A tyrosine on one of the target's helices sits in the middle of this site, with a cluster of antibody side chains around it. The target is a transcription factor zinc-finger domain-containing protein from Methanomicrobiales, possibly just one domain of it.

Here is its sequence: MNGVNSCPRCSGHAVFKIEPSGRSHKSGYFQCPNCGLKLGEVVATNAVPDSAIQEYAAISWDRKAQRWRPEDE

And here is the starting antibody Fv: VH: QVQLVESGPEMRKPGESLKISCKTSGYTYPDDYFAWVRQLPGKGLQWMGIIYVGNGDTRYHPSVQGHVTMSTDSSLTTAYLQWSSLKASDTGIYYCARNEDGGFDLSEFISWGQGTLVTVSS VL: DIQLTQSPDSLAVSLGERATINCKSSQSLKSPNTKFSYLAWYQHKSGQPPKLLFFWTALQASGVSDRFSGSGSGTDFTLTIDNLQAEDVALYYCQHNLNPEWNFGQGTKLEIK

Predicted structure:
Amino acid sequence: MNGVNSCPRCSGHAVFKIEPSGRSHKSGYFQCPNCGLKLGEVVATNAVPDSAIQEYAAISWDRKAQRWRPEDE
Amino acid sequence: QVQLVESGPEMRKPGESLKISCKTSGYTYPDDYFAWVRQLPGKGLQWMGIIYVGNGDTRYHPSVQGHVTMSTDSSLTTAYLQWSSLKASDTGIYYCARNEDGGFDLSEFISWGQGTLVTVSS
Amino acid sequence: DIQLTQSPDSLAVSLGERATINCKSSQSLKSPNTKFSYLAWYQHKSGQPPKLLFFWTALQASGVSDRFSGSGSGTDFTLTIDNLQAEDVALYYCQHNLNPEWNFGQGTKLEIK
């Protein structure tokens, strides 16, 4: 939400999510709550701050959203 | 998934020209780039340079500046690495690499070709 | 010109143990605008192209085992491989792209003891 482009599929506002990825890692990404589109997923060890993961995931969402095409599904 | 397929192995004599290729299977965007990385016998990986797809801008490592030329085709799906005059010291394996899917950090070489063996001997 | 020096040049580690590879930069790789350092790690197995393991020091590339981790900041960086497996035998390189050059470290050969 903070600085990310609108969802390219439905114009909704994506929100950052973070979840465990095994015992020692975590996954961060943005997901549109309206249509479910998920972009910008990155994995890091648990020692990486969530805010750092969010910073990268936001940049990744914006770039992937700009290039998104229906045929990419 | 972008896939990169390089041209086959080459054998040449010193002084001969050579152009090798790296073809992508995917769509290319103006801010995409191709990189060339080589491994000479007994040496580690060496970054040779990059070419930006949209405008053709190149940056060369100083050790190859003036010795090689990087280019792309008009459809922007094939990158080339070219010598006008090969040296025996050019013998090695040449990899192409490409950023993928909006990468903004040049260290993110996610897609790689299989490598082209270039042998230059008299 | 920013130089990367890896240590050790080679190491042998028993299966199931931890391997640690260090990379030192002659200048700071910290981003002026983020808390990240611009340092990547690659794995290069004989007969295969290089494979990206980590970028921005600690962000994991797709398809990389959770046994691997990247850490460090500024000038000192570490690649760690826990529970070493036979398939981890390879050369490992750190790499930066901070202007003006994109240099690889000299490489570290990892073998099974």

Numbering is sequential along each chain; antibody residues carry VH or VL, and unlabelled residues are the target's. Every structure and binding change here is a computer's prediction rather than an observation.

That tyrosine is Tyr56, met by VL Phe55, VL Trp56, VL Leu59 and VH Glu108. To one side, VL Gln60 pairs with a target strand; to the other, VH loops reach Arg63, Lys64, Arg67 and Arg69. This design is our first running best.

We begin with VH D32N/G102D. VH Asp32 forms a salt bridge with Arg67, and the VH Gly102 backbone hydrogen-bonds to Arg63. The pair is expected to reduce affinity. No reliable pose emerges, so blaming the neutralized aspartate is only a guess.

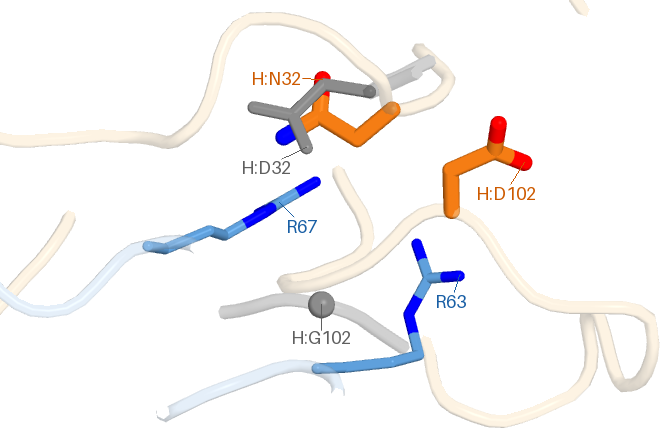
VH D32N/G102D overlaid on the earlier pose near Arg63 and Arg67, with old side chains gray, new ones orange and target residues blue. Each close-up shows one of several predicted models, with close polar atoms joined by dashes; a bond that most other predictions lack is treated as absent in the text.

Next, VH D31E joins VL F36P/F55W/L59P. The original residues touch, in order, Arg67, Ala52, Tyr56, and both Val42 and Tyr56. This is a far poorer predicted binder. Its placement is uncertain, though two prolines could well distort the contacting loops.

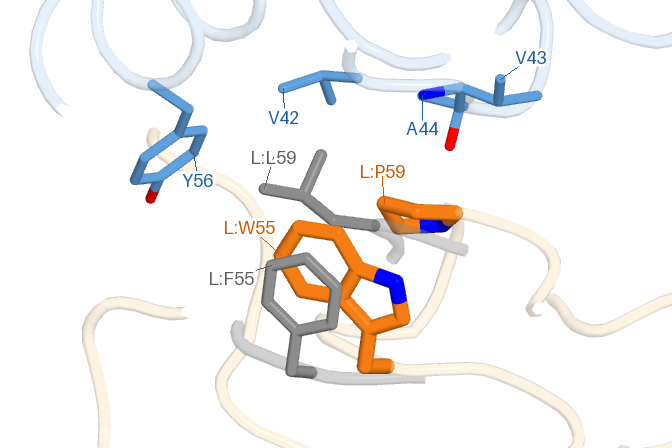
VL F55W/L59P beside Val42, Val43, Ala44 and Tyr56.

Now take VH D32L with VL T34S/A58R/L59M. VH Asp32 pairs with Arg67, VL Thr34 touches Glu55, VL Ala58 grazes Val43 through Thr45 and Val48, and VL Leu59 meets Val42 and Tyr56. The design comes out far behind in the prediction. Without a trustworthy pose, we can only suspect the lost salt bridge or an arginine crowded among nonpolar neighbors.

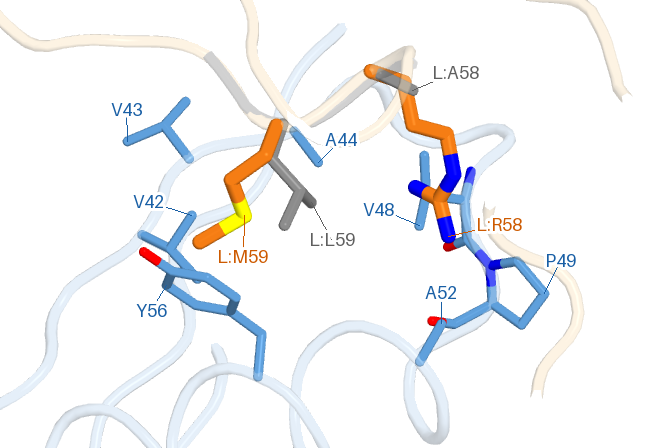
VL A58R/L59M overlaid on the earlier pose near Val42, Val48 and Tyr56.

VH G102A with VL F55T alters the glycine bonded to Arg63 and a framework ring lying against Tyr56. Predicted affinity falls sharply. The model cannot settle on a pose, but threonine plausibly covers too little of the tyrosine.

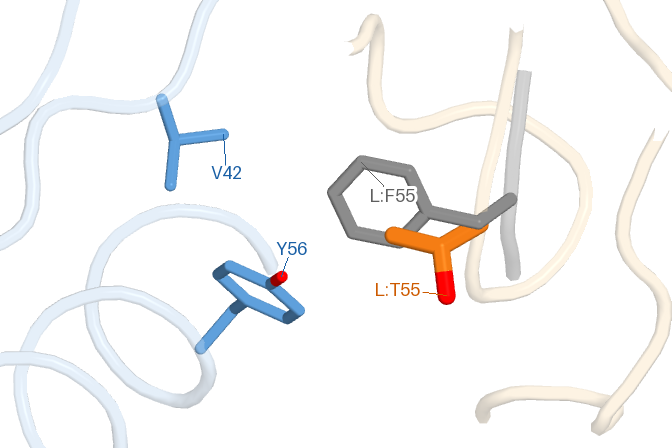
VL F55T beside Val42 and Tyr56.

Consider VH D31Y/D57N/F104Y with VL Q60R. VH Asp31 pairs with Arg67, VH Asp57 has no regular partner, and VH Phe104 rests against Ile59 and Arg63. VL Gln60 hydrogen-bonds to His25 and the Val43 backbone. Together, the mutations are expected to reduce affinity greatly, and no dependable structure tells us why.

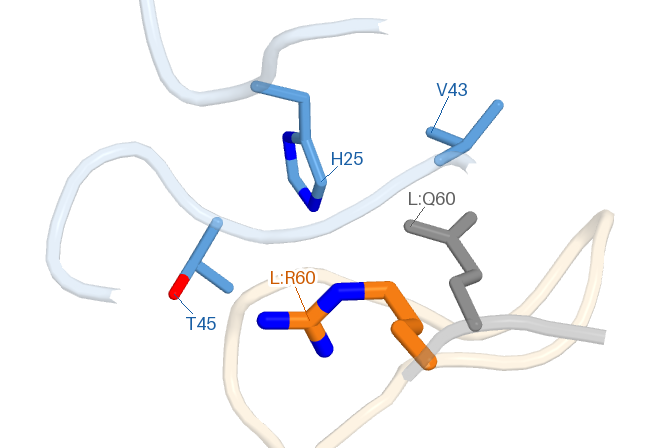
VL Q60R near His25, Val43 and Thr45.

Then comes VH G102A with VL Q60V, changing the residues bonded to Arg63 and to His25 and Val43. This one comes out ahead in the prediction and becomes the running best. The alanine only brushes Arg63 and Arg67. The valine keeps the backbone bond and nestles against His25, Val43 and Ala44, while VL Ala58 gains a backbone bond to Thr45. Closer strand pairing may be the reason, though neither mutation is isolated.

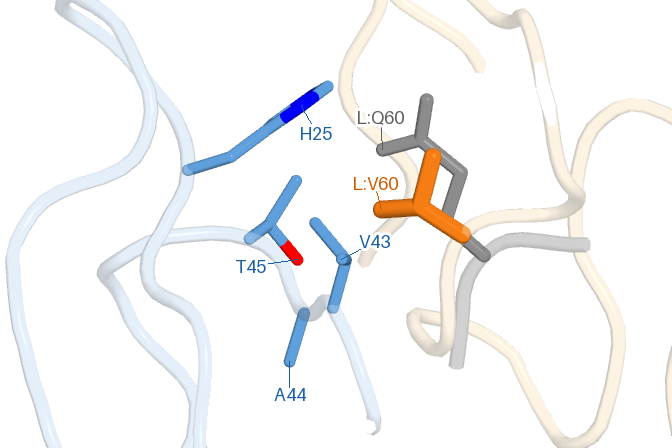
VL Q60V against His25, Val43, Ala44 and Thr45.

VL T34S trims a threonine that now just skims Glu55. Predicted affinity is essentially unchanged, and the running best stays. Serine finds no steady partner, but there was probably little to lose.

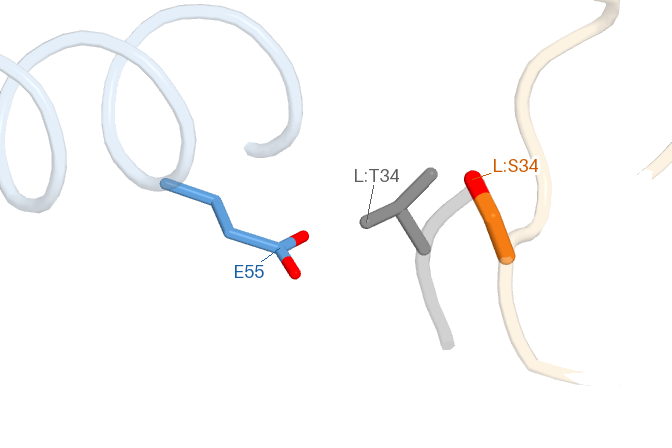
VL T34S near Glu55.

Now for VH D101Y/A102Y with VL W56I/V60L. VH Asp101 pairs with Lys64, VH Ala102 brushes the arginines, VL Trp56 contacts Tyr56, and VL Val60 lies along the strand. The result is a poorer predicted binder. The tyrosines reach the basic patch and isoleucine still meets Tyr56, but packing on His25 and Ala44 disappears, as does the Thr45 bond. Those losses may outweigh the gains.

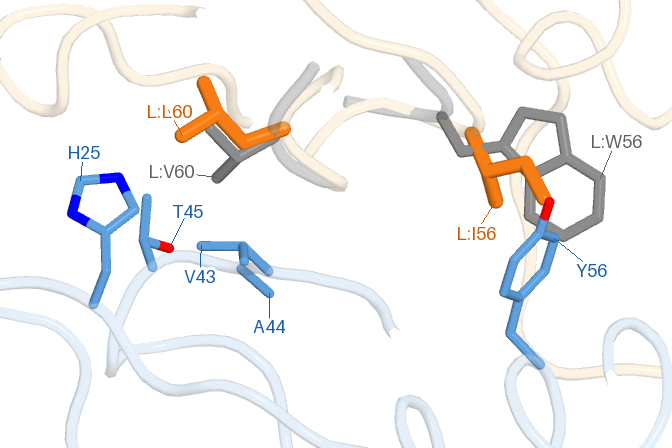
VL W56I/V60L with His25, Val43, Ala44, Thr45 and Tyr56.

VL L59G removes a side chain touching Val42, Ala44 and Tyr56. The design lands far behind in the prediction. Glycine merely grazes Val43, which suggests that leucine fills a hydrophobic gap between strand and helix.

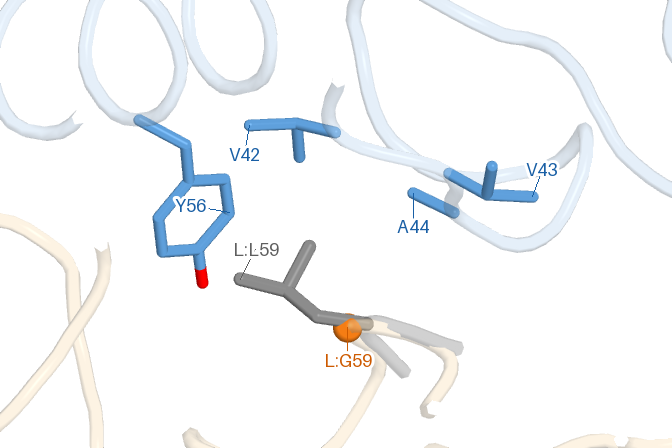
VL L59G among Val42, Val43, Ala44 and Tyr56.

VL K35Y replaces a lysine in glancing contact with Ser51 and Glu55. It is expected to enhance affinity, and we carry it forward. The ring settles against Val48, Pro49 and Ala52, and VL Phe36 also reaches Val48. A broad aromatic face seems to suit this nonpolar patch better than a flexible, charged chain.

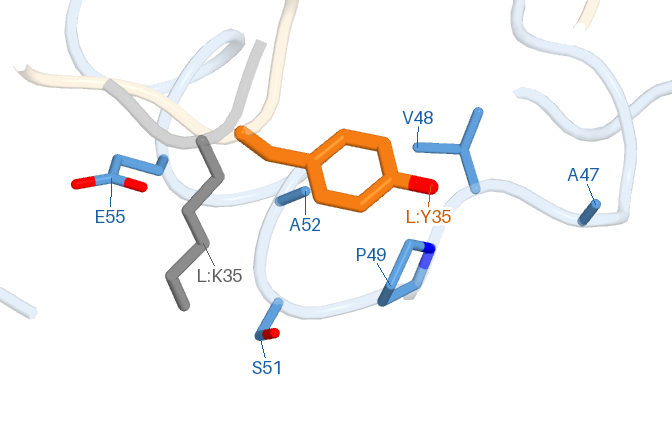
VL K35Y near Val48, Pro49, Ala52 and Glu55.

VL Y35F takes the hydroxyl off that ring on Val48, Pro49 and Ala52. The prediction is about level, so tyrosine stays. Phenylalanine makes the same contacts, implying that the ring does the work.

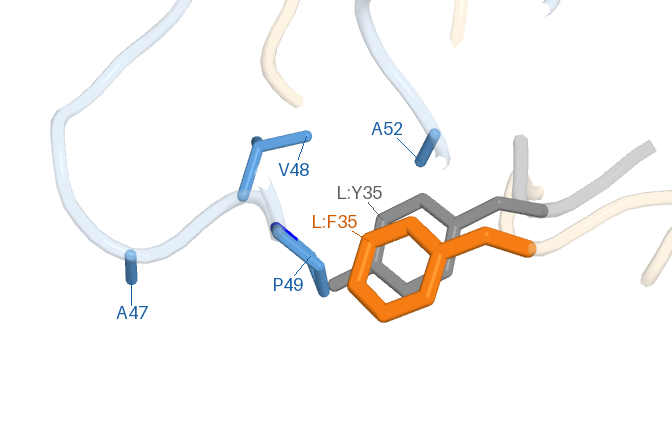
VL Y35F beside Val48, Pro49 and Ala52.

VL L59G returns on this newer background, where the leucine touches Ala44 and Tyr56. Again we get a poorer predicted binder, by a smaller margin. Glycine scarcely reaches Val43 and Ala44, presumably leaving the same gap.

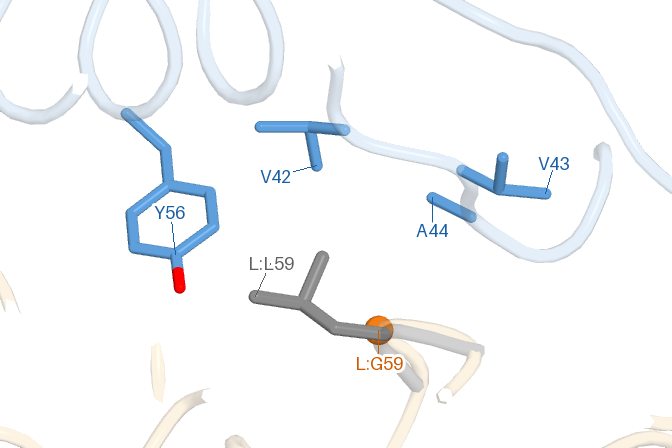
VL L59G near Val42, Val43, Ala44 and Tyr56.

Next is VH Y27F/Y29P with VL Y35N/A58L. VH Tyr27 hydrogen-bonds to Arg69, VH Tyr29 lies against Arg67, VL Tyr35 covers the Pro49 patch, and VL Ala58 bonds to the Thr45 backbone. Expected affinity drops steeply. Proline still touches Arg67, and leucine keeps the backbone bond while adding Val48, but phenylalanine and asparagine lose their partners. The missing VL ring likely contributes.

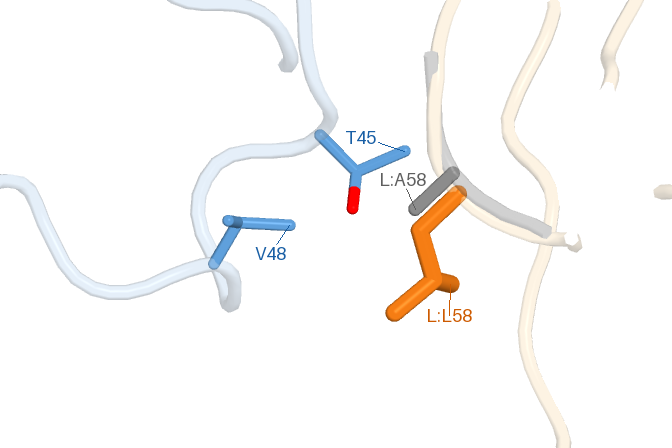
VL A58L beside Thr45 and Val48.

Now combine VH D101G with VL T34S/A58V/V60Q. VH Asp101 by now hardly touches Lys64, VL Thr34 has no lasting contact, VL Ala58 bonds to Thr45, and VL Val60 meets His25, Val43 and Ala44. This is a better predicted binder and the new running best. The pose shifts: serine hydrogen-bonds to Glu55, valine trades the Thr45 bond for packing on Val48, the restored glutamine bonds to His25, and glycine skims Arg67. Serine alone made no difference earlier, so the benefit may depend on the combination.

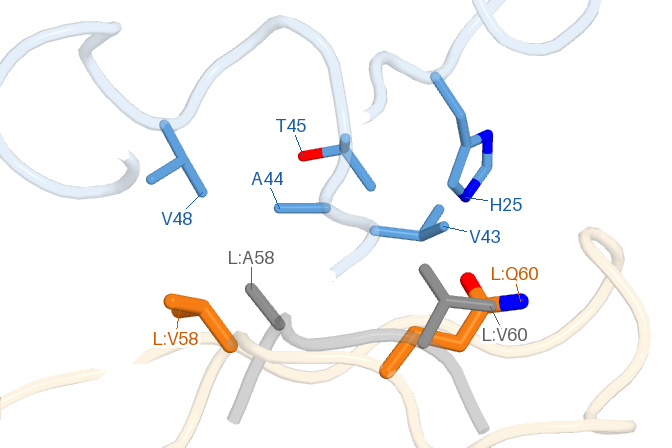
VL A58V/V60Q with His25, Val43, Ala44, Thr45 and Val48.

VH N99D changes a loop residue with no consistent target contact. The prediction hardly moves, and we keep asparagine. Aspartate makes no contact either, apparently too distant to use the target's positive charges.

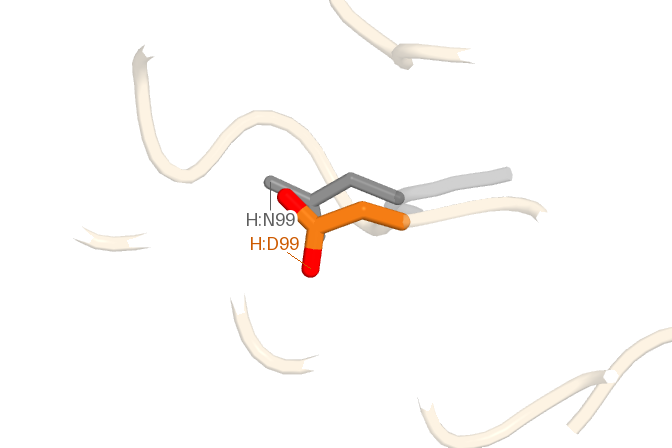
VH N99D, with no target residue close enough to draw.

Take VH D57N/A102G with VL Y35S/V58A. VH Asp57 has no partner, the VH Ala102 backbone now bonds to Arg63, VL Tyr35 touches Pro49, Ala52 and Glu55, and VL Val58 meets Val48. The set is expected to reduce affinity substantially. Asparagine remains unengaged, the three smaller residues make only faint contacts, and VL Phe36 leaves Tyr56. Uncovering the nonpolar patch is a likely cost.

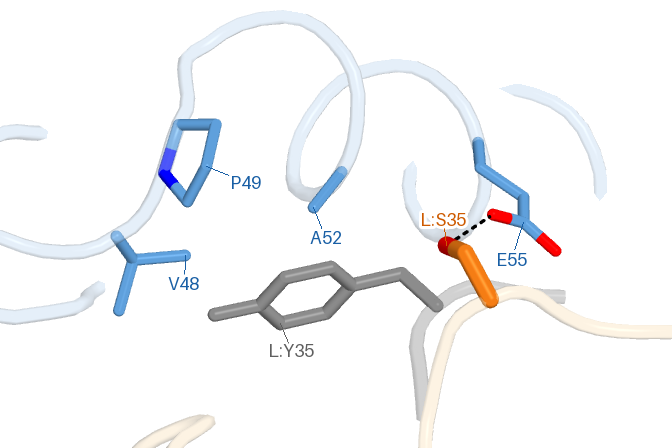
VL Y35S near Val48, Pro49, Ala52 and Glu55.

VL F36N replaces a ring spanning Ala52, Glu55 and Tyr56. It comes out behind in the prediction. Asparagine hydrogen-bonds to the Ala52 backbone, but one polar bond apparently cannot replace broad packing along the helix.

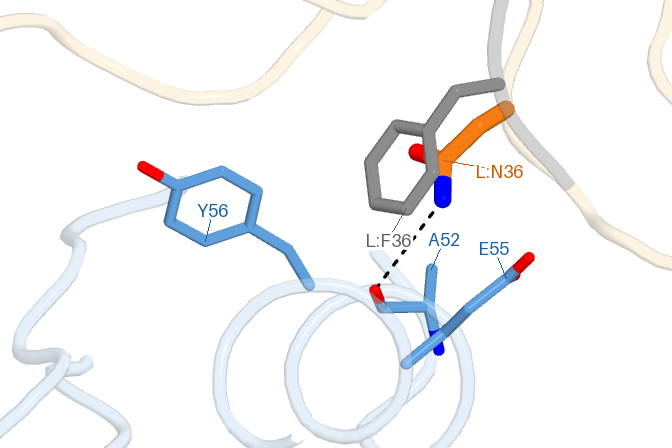
VL F36N beside Ala52, Glu55 and Tyr56.

VH T58A/A102G/D105P with VL F36D changes that same ring, the alanine bonded to Arg63, and two VH residues without steady contacts. It is a much poorer predicted binder. Glycine keeps the Arg63 bond, proline touches Arg63, and VH Phe104 gains packing. Aspartate contacts Tyr56, yet VL Phe55 loses that tyrosine, VL Leu59 loses Val42, and VL Ser34 loses Glu55. A negative charge near Glu55 may add to the cost of removing the ring.

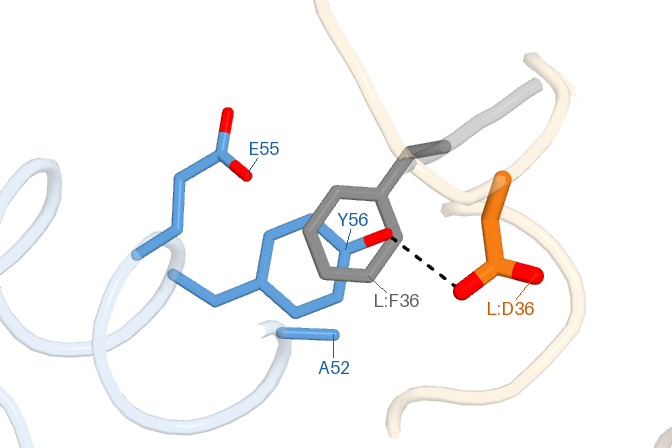
VL F36D beside Ala52, Glu55 and Tyr56.

The overall best therefore carries VH D101G/G102A and VL T34S/K35Y/A58V, with VL Gln60 back as it began. It is a far better predicted binder than the start, and its interface is modelled with confidence.

Here is its sequence: VH: QVQLVESGPEMRKPGESLKISCKTSGYTYPDDYFAWVRQLPGKGLQWMGIIYVGNGDTRYHPSVQGHVTMSTDSSLTTAYLQWSSLKASDTGIYYCARNEGAGFDLSEFISWGQGTLVTVSS VL: DIQLTQSPDSLAVSLGERATINCKSSQSLKSPNSYFSYLAWYQHKSGQPPKLLFFWTVLQASGVSDRFSGSGSGTDFTLTIDNLQAEDVALYYCQHNLNPEWNFGQGTKLEIK

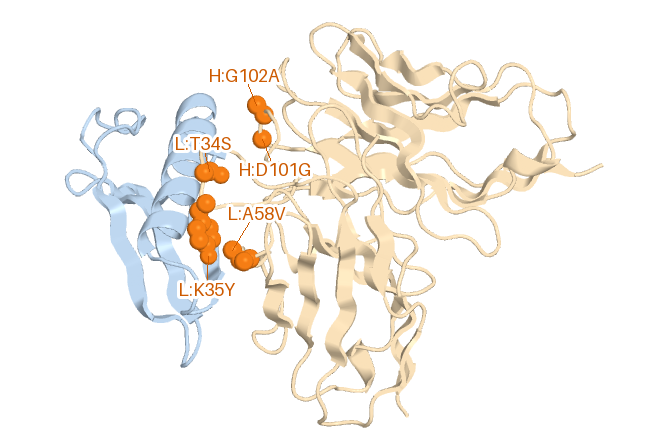
The final complex, with the target pale blue, the antibody pale orange and side chains that differ from the start as orange spheres.

So what does this target want? The predictions most clearly favor nonpolar cover: tyrosine or phenylalanine at VL 35 over Pro49 and Ala52, phenylalanine at VL 36 along the helix, and leucine at VL 59 between Val42 and Tyr56. Glycine at VL 59 and small polar residues at VL 35 or 36 are the things to avoid.

The evidence elsewhere comes from combined mutations and is less direct. The favored designs keep VL Phe55, VL Trp56 and VH Glu108 around Tyr56, and glutamine or valine at VL 60 pairing with the Val43 backbone. The best adds VL Val58 against Val48 and VL Ser34 bonded to Glu55. At the basic end, the predictions favor leaving VH Tyr27 on Arg69, and VH Tyr29, VH Asp31 and VH Asp32 around Arg67, with a small residue at VH 102 offering its backbone to Arg63.